The target is a bacterial dinitrogenase iron-molybdenum cofactor biosynthesis domain-containing protein.

Target sequence: MKIGLLCDALGYKLMGAENAGHVKIYTIEDGALHEEEVKRIGDTGKLDVLIGKTMSESVVNSVDADIYLLSGADWVIKALEGYVMGTENMKKYRR

Starting nanobody, numbered sequentially along the chain: QVQLQESGGGLVQAGGSLRLSCAASGSIFGVLQEGWYRQAPGKQRELLASIDSDGDIKYADSVKDRFTISRDNAKNTVYLQINSLKPEDTAVYYCNSWLRIGPRERRLYWGQGTQVTVSS

Here is the predicted structure of the unmutated complex.
Amino acid sequence: MKIGLLCDALGYKLMGAENAGHVKIYTIEDGALHEEEVKRIGDTGKLDVLIGKTMSESVVNSVDADIYLLSGADWVIKALEGYVMGTENMKKYRR
Amino acid sequence: QVQLQESGGGLVQAGGSLRLSCAASGSIFGVLQEGWYRQAPGKQRELLASIDSDGDIKYADSVKDRFTISRDNAKNTVYLQINSLKPEDTAVYYCNSWLRIGPRERRLYWGQGTQVTVSS
């Protein structure tokens, strides 16, 4: 499963679609975390999940992924942890 | 190799209490976050409570005042005290742990589940 998070160029800050130029990608297989490089929006390849503080129609239309909003988290790794554990109240984006 | 083992489930009458335990064994560098969940037949698994490495605790609204999560770091064990039980609390109860298992290795583990059955 591939999880993308909207982020800054270094992949540390969780961002909304209006401010993000990049996506941090993680792969989780059998519970093990594998960290991939930061990619530009549009260059991510296939994602199963996309997480951001906010979304735009252009970003939503650029992926075939389940999309979640998490406005209260500032850091990519904390948002990832909240998704993996199911411990954050994320709002699913309606397509 | 890390394993999680739940215990403390069983049959209890309505209004009763149980203390569920989730013990982690194996080589563990650190605990990042732990959670308790349940799944009743025909329903989706739901989060009940979580505790992170900073000690921040969250509860589902449905169990907030009846359930208490706690952790014993020396034993690598997380507990869920479940009080004032109702027949609708009948479910398989699961723990999970987001663990550091090496200097730079993190992994999610699930326990096998423990059955809680509340009779009226």
């Amino acid at each position: 499963m591939k999880i993308g998070l909207l982020c800054d160029a270094l992949g540390y800050k969780l961002m909304g679609a209006e401010n993000a130029g990049h996506v941090k990608i993680y792969t989780i297989e059998d519970g093990a975390l594998h960290e991939e490089e930061v990619k530009r929006i549009g260059d991510t390849g296939k994602l199963d999940v996309l997480i951001g503080k906010t979304m735009s129609e252009s970003v939503v239309n650029s992926v075939d992924a389940d999309i979640y909003l998490l406005s209260g988290a500032d850091w990519v790794i904390k948002a990832l942890e909240g998704y993996v554990m199911g411990t954050e109240n994320m709002k699913k984006y309606r397509r | 190799q890390v394993q999680l083992q739940e215990s403390g489930g069983g049959l209890v009458q309505a209004g009763g209490s149980l203390r569920l335990s989730c013990a982690a064994s194996g080589s563990i560098f650190g605990v990042l976050q732990e959670g308790w969940y349940r799944q009743a037949p025909g329903k989706q698994r739901e989060l009940l409570a979580s505790i992170d490495s900073d000690g921040d605790i969250k509860y589902a609204d449905s169990v907030k005042d009846r359930f208490t999560i706690s952790r014993d770091n020396a034993k690598n064990t997380v507990y869920l005290q479940i009080n004032s039980l109702k027949p609708e609390d009948t479910a398989v109860y699961y723990c999970n742990s987001w663990l550091r298992i090496g200097p730079r290795e993190r992994r999610l583990y699930w326990g096998q589940g423990t059955q809680v059955t509340v009779s009226s």

All structures and outcomes here are computed predictions, with no binding measurements behind them.

## Round 1

Q: Briefly, what does Q33N/E34D/N96P/L108G do to binding?

A: It is predicted to impair it. In the parent, the best design so far, Gln33 and Asn96 lie against target Met85, Gln33 hydrogen-bonds to target Thr87, and Leu108 meets target Val84. The variant cannot be placed reliably, and no single replacement can be blamed.

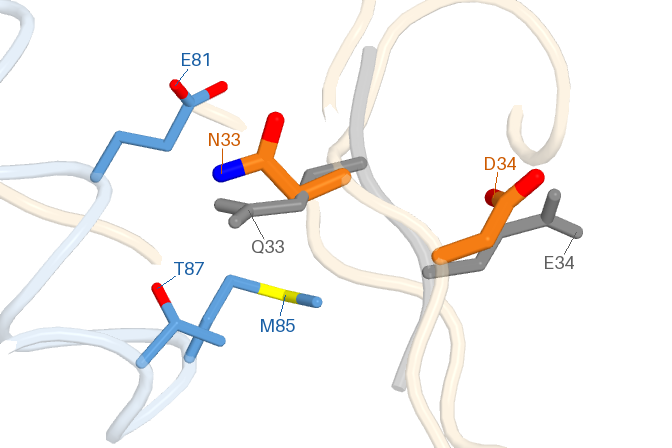
Q33N/E34D laid onto the parent's pose near target Glu81, Met85 and Thr87, with old side chains gray, new ones orange and target residues blue. The close-ups each come from a single predicted structure, whose polar contacts are dashed; the description keeps to bonds found in a majority of the models.

## Round 2

Q: Could L108F boost affinity for the target?

A: No, it is expected to reduce it. Binder Leu108, in CDR3, makes a backbone hydrogen bond with target Gly31 and rests on target Val84. A rigid ring may fit here less well, though the variant's pose is uncertain.

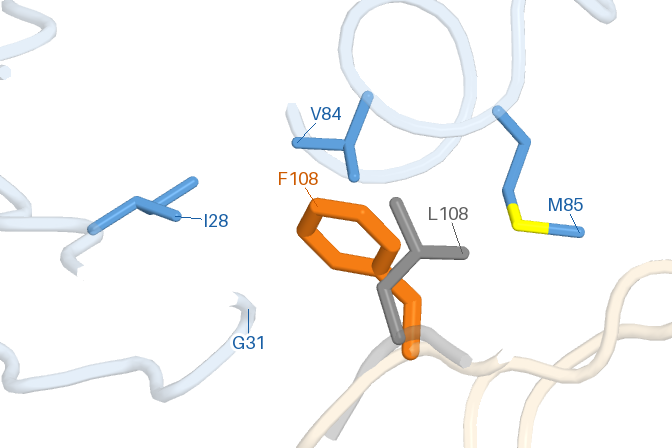
L108F beside target Ile28, Gly31, Val84 and Met85.

## Round 3

Q: Is R107L affinity-enhancing, affinity-reducing or neutral?

A: Affinity-reducing, by prediction. Binder Arg107 contacts target Ala32 and hydrogen-bonds to the backbone of target Asp30. Leucine's side chain cannot donate such a bond, a plausible cost that no dependable pose confirms.

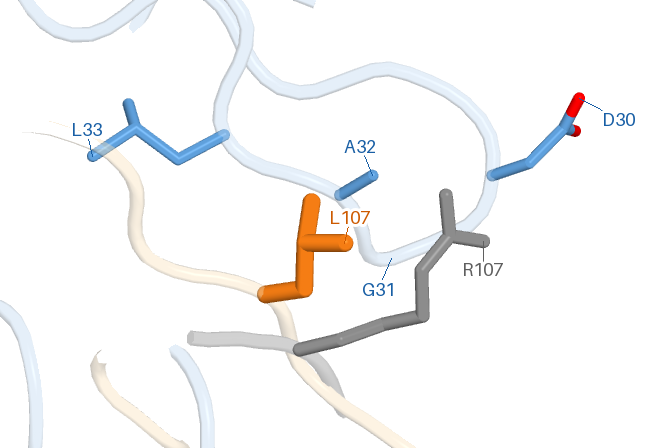
R107L beside target Asp30, Gly31 and Ala32.

## Round 4

Q: Plainly, does G35S help or harm binding?

A: It harms predicted binding. Binder Gly35, in CDR1, only grazes target Met85. There may be little room for a side chain, but the variant's placement is too doubtful to tell.

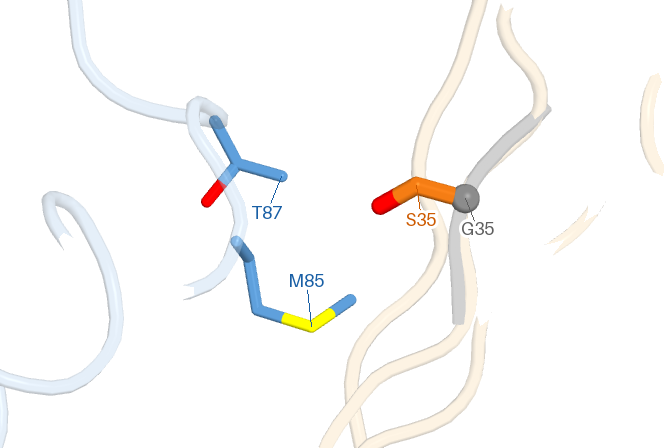
G35S laid onto the parent's pose near target Met85 and Thr87.

## Round 5

Q: True or false: relative to the parent, Q33T would favor binding.

A: False; it is predicted to disfavor it. Binder Gln33 reaches from CDR1 to target Met85 and Thr87. Threonine branches close to the backbone and may fit awkwardly, although its contacts are unresolved. The starting design remains the parent.

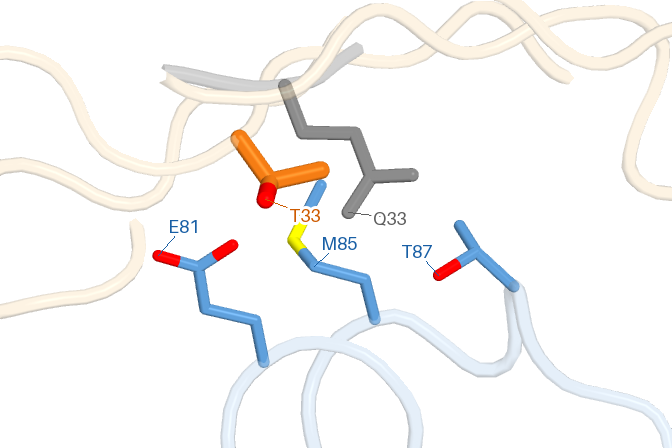
Q33T beside target Glu81, Met85 and Thr87.

## Round 6

Q: In brief, how does R107H affect binding?

A: It improves predicted binding and is carried forward. Binder Arg107 hydrogen-bonds to the target backbone at Asp30; histidine bonds at Gly31 instead and nestles against both Gly31 and Ala32. A compact polar ring seems to suit this target loop, retaining the hydrogen bonding that leucine lacks.

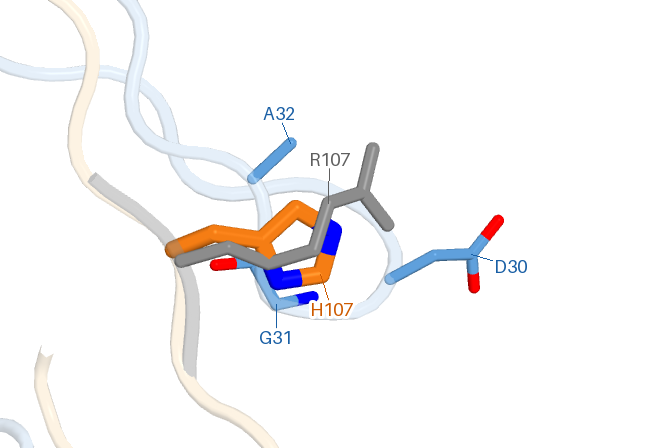
R107H beside target Asp30, Gly31 and Ala32.

## Round 7

Q: Could R106Y strengthen binding?

A: No, predicted binding falls sharply. Binder Arg106 pairs backbone to backbone with Leu33 in a target strand and leans on target Leu33 and Ile77. Tyrosine could in principle do both, and without a trustworthy pose the drop goes unexplained.

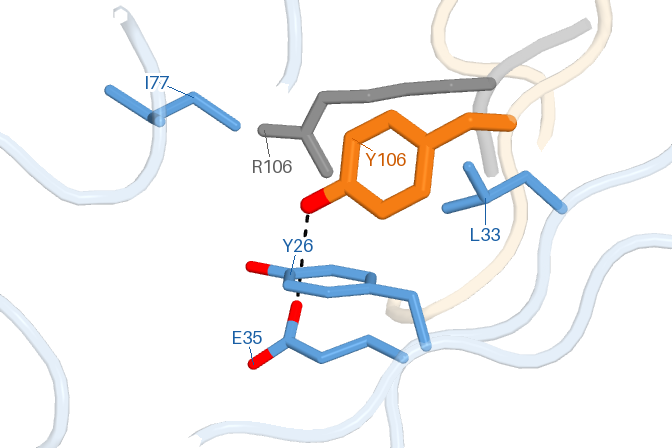
R106Y among target Tyr26, Leu33, Glu35 and Ile77.

## Round 8

Q: Does L32I class as affinity-enhancing, affinity-reducing or neutral?

A: Affinity-reducing, as modelled. Binder Leu32 just brushes target Glu81, and the variant has no clear pose. So slight a contact does not explain why moving the side chain's branch matters.

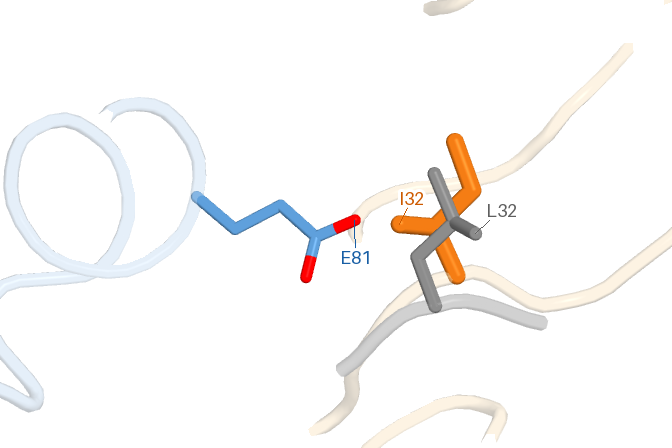
L32I beside target Glu81.

## Round 9

Q: Put plainly, does Q33A help or harm?

A: It greatly helps predicted binding, and the variant becomes the parent. Binder Ala33 gives up glutamine's hydrogen bond to target Thr87, keeps contact with Met85 and adds Glu81. Binder Ser53 gains hydrogen bonds to target Glu81, while binder Lys58 loses its bond to the target's Thr87 backbone. A methyl group may let the binder settle against the target helix in a way glutamine and threonine do not.

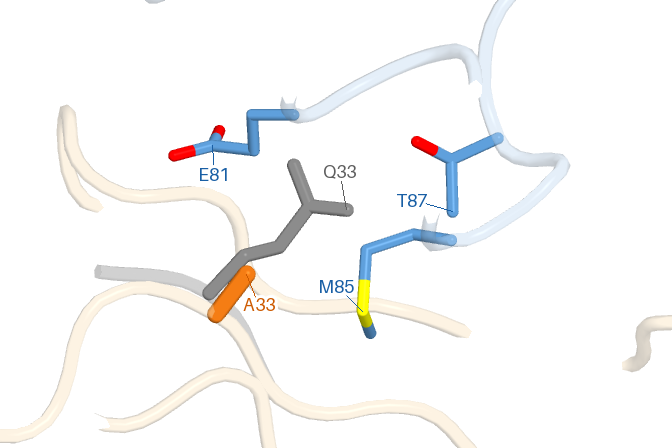
Q33A beside target Glu81, Met85 and Thr87.

## Round 10

Q: True or false: G35L/S53R/H107Y/L108T would favor binding.

A: False; computed binding is much weaker, and the pose changes. Binder residue 53 trades hydrogen bonds with target Lys78 and Glu81 for a salt bridge to Glu36. Binder residues 107 and 108 both leave target Gly31: Tyr107 moves to target Lys78, while Thr108, like Leu35, finds no lasting contact. The individual effects cannot be separated.

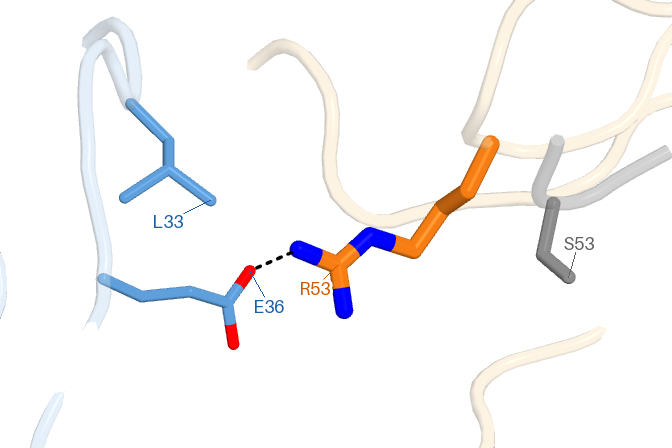
S53R near target Leu33 and Glu36, with the parent laid onto the new pose.

## Round 11

Q: Briefly, what does L32M/D52Y/W98S/L108F do to binding?

A: It severely impairs predicted binding. In the parent, Trp98 covers target Leu33, Glu81 and Val84, and Asp52 forms a salt bridge with target Lys78. The variant sits differently: its Ser98 skims target Gly31, its Tyr52 meets target Asp30, and its Met32 takes over target Val84 and Met85. Losing the large ring and the charge pair may both contribute.

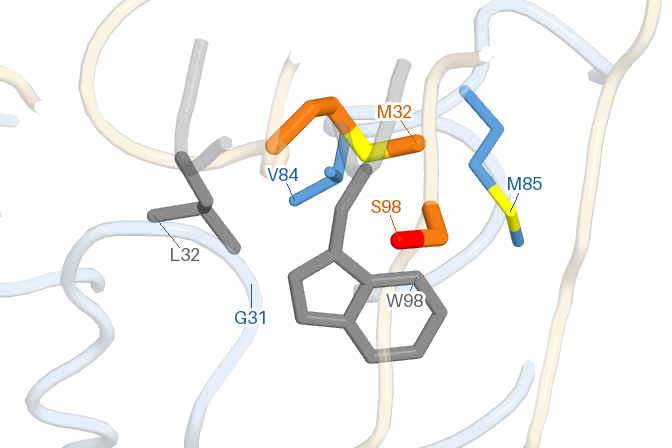
W98S/L32M near target Gly31, Val84 and Met85, with the parent laid onto the new pose.

## Round 12

Q: Could L32Y/S53D/D54E/R106K raise affinity?

A: No, a large fall is predicted. The parent's Ser53 hydrogen-bonds to target Lys78 and Glu81, its Asp54 pairs with that lysine, and its Arg106 lies along target Leu33. D54E and R106K preserve charge but alter reach. No reliable pose shows which replacement matters.

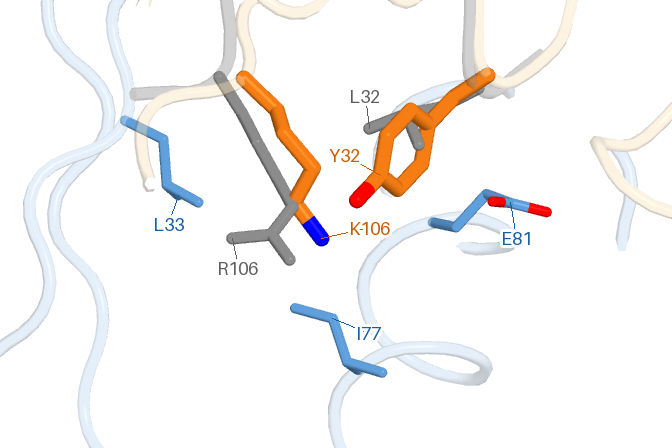
R106K/L32Y laid onto the parent's pose near target Leu33, Ile77 and Glu81.

## Round 13

Q: Is A33R/P103E/R106Y/H107R affinity-enhancing, affinity-reducing or neutral?

A: Strongly affinity-reducing, by prediction. Long arginines displace two favorable binder residues: Ala33, against target Glu81 and Met85, and His107, against target Gly31 and Ala32. Crowding at binder position 33 is plausible, but the pose is unresolved and the cause is not isolated.

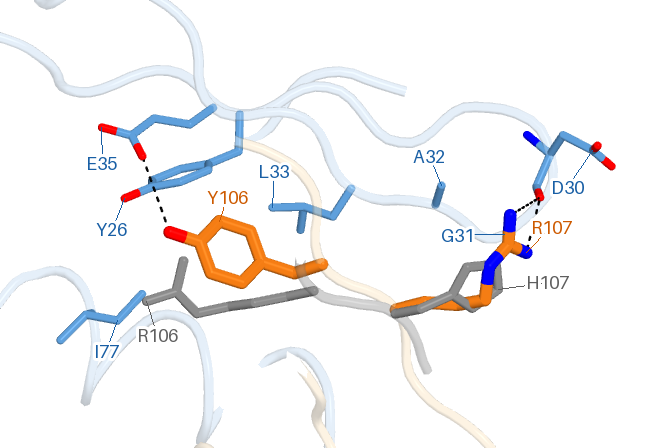
R106Y/H107R near target Tyr26, Gly31, Leu33, Glu35 and Ile77.

## Round 14

Q: Plainly, does S53D/W98F/P103E/R106Y help or harm?

A: It helps predicted binding, and all four replacements pass into the parent. Binder Asp53 exchanges serine's hydrogen bonds for a salt bridge to target Lys78. Binder Phe98 keeps tryptophan's partners and adds the hydrophobic target residues Leu80 and Met85. Binder Tyr106 retains the backbone bond to target Leu33, meets target Tyr26 and hydrogen-bonds to target Glu35. Binder Glu103 makes no consistent contact.

Elsewhere, binder Leu32 gains target Ile77 and binder Arg104 gains target Glu35, while the binder's Asn96, His107 and Leu108 give up interactions. No replacement earns the credit alone. R106Y by itself is strongly unfavorable in an earlier parent, so its effect probably depends on its surroundings.

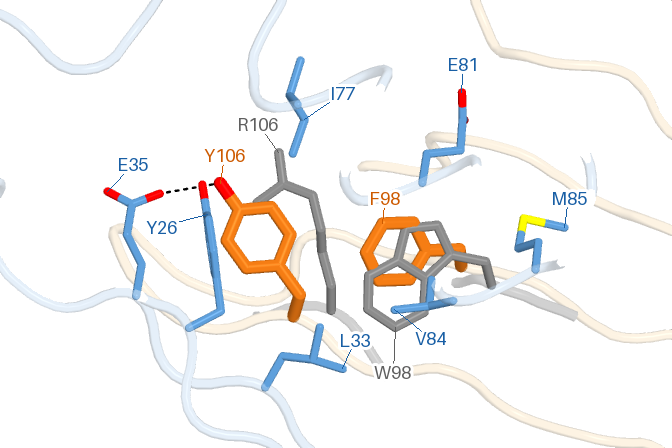
W98F/R106Y among target Tyr26, Leu33, Glu35, Ile77, Val84 and Met85.

## Round 15

Q: True or false: E34D/D53Y/K58H/Y106V would favor binding.

A: False; it is expected to disfavor it heavily. The binder loses the charged side chains that pair Asp53 with target Lys78 and Lys58 with target Glu88, plus the tyrosine reaching target Tyr26 and Glu35. Any of these could matter, and the variant yields no convincing pose.

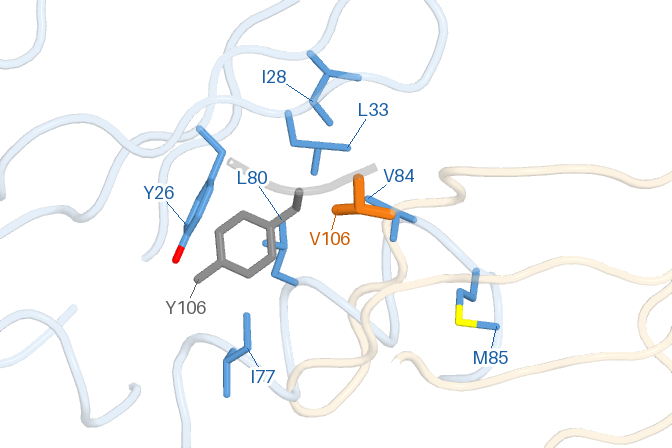
Y106V laid onto the parent's pose near target Tyr26, Leu33 and Ile77.

## Round 16

Q: In short, how does G35W affect binding?

A: It badly impairs modelled binding, leaving the pose undetermined. Binder Gly35 lies at the edge of target Met85. Serine here is unfavorable too, as is a combination containing leucine, which suggests that tight space or backbone geometry calls for glycine.

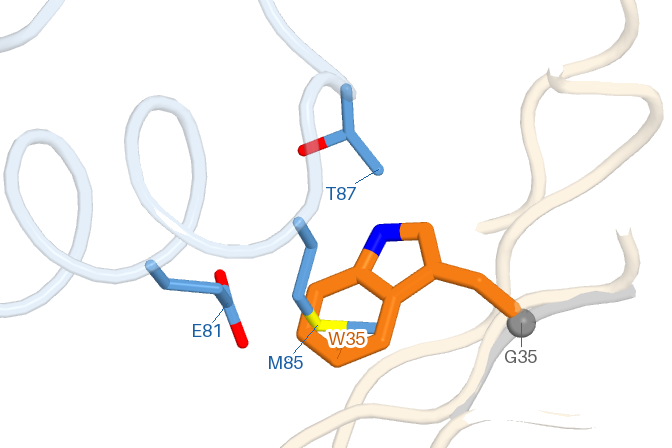
G35W laid onto the parent's pose near target Glu81, Met85 and Thr87.

## Round 17

Q: Could E34Y boost affinity?

A: No, predicted binding stays about level, and the parent is kept. Either side chain at binder position 34 makes only glancing contact with target Met85, which may be why swapping a charge for a ring matters little.

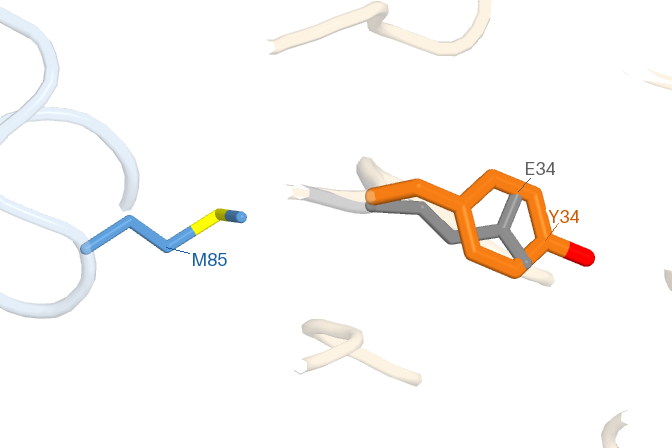
E34Y beside target Met85.

## Round 18

Q: Is G30P/I57L/I101V/E105S affinity-enhancing, affinity-reducing or neutral?

A: Roughly neutral, as computed, so the parent stays. Binder positions 30, 57 and 101 have no persistent target contact before or after. Binder Ser105 loses glutamate's hydrogen bond to target His34, and binder Tyr106 loses its bond to target Glu35. These bonds may be dispensable, or offset by binder Lys58 settling against target Thr87.

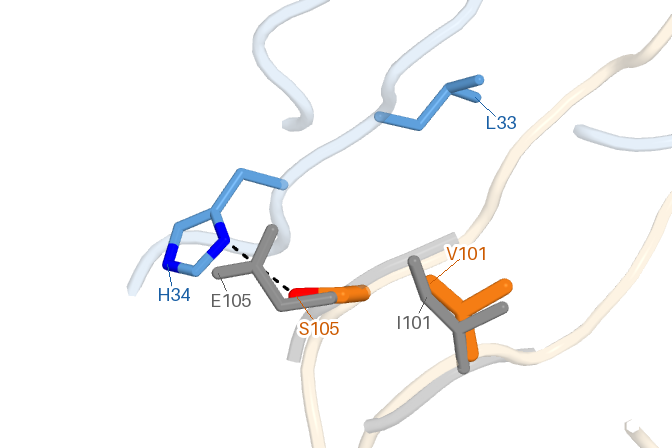
E105S/I101V near target Leu33 and His34.

## What the predictions favor

The best design comes from round 14. It carries Q33A/S53D/W98F/P103E/R106Y/R107H and is predicted to bind far better than the start, with a confidently modelled interface.

Its sequence: QVQLQESGGGLVQAGGSLRLSCAASGSIFGVLAEGWYRQAPGKQRELLASIDDDGDIKYADSVKDRFTISRDNAKNTVYLQINSLKPEDTAVYYCNSFLRIGEREYHLYWGQGTQVTVSS

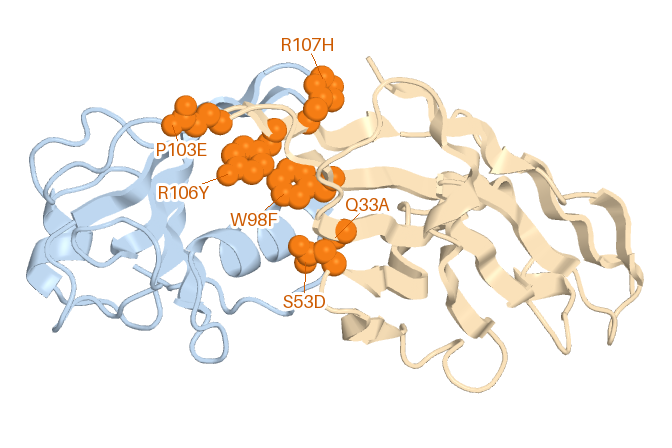
The whole complex, with the target pale blue, the binder pale orange and side chains that differ from the start as orange spheres.

Against the target helix, the predictions favor a small alanine at binder position 33, facing target Glu81 and Met85, and an aromatic ring at 98, spanning target Leu33, Leu80, Val84 and Met85. In CDR2, the favored design gathers Asp52, Asp53 and Asp54 around target Lys78 and pairs Lys58 with target Glu88. Framework Tyr37 and Leu47 add contacts at target Met85 and Thr87.

Along target residues 31 to 35, they favor backbone hydrogen bonds from binder positions 104, 106 and 108, with a compact polar histidine at 107 and leucine at 108. Tyrosine at 106 and aspartate at 53 are supported only as part of the round 14 combination.

Binder position 34 and the peripheral positions 30, 57, 101 and 105 appear tolerant. The predictions argue against adding a side chain at 35, placing isoleucine at 32, threonine at 33, leucine at 107 or phenylalanine at 108, and against combinations that strip away the ring at 98 or the CDR2 salt bridges.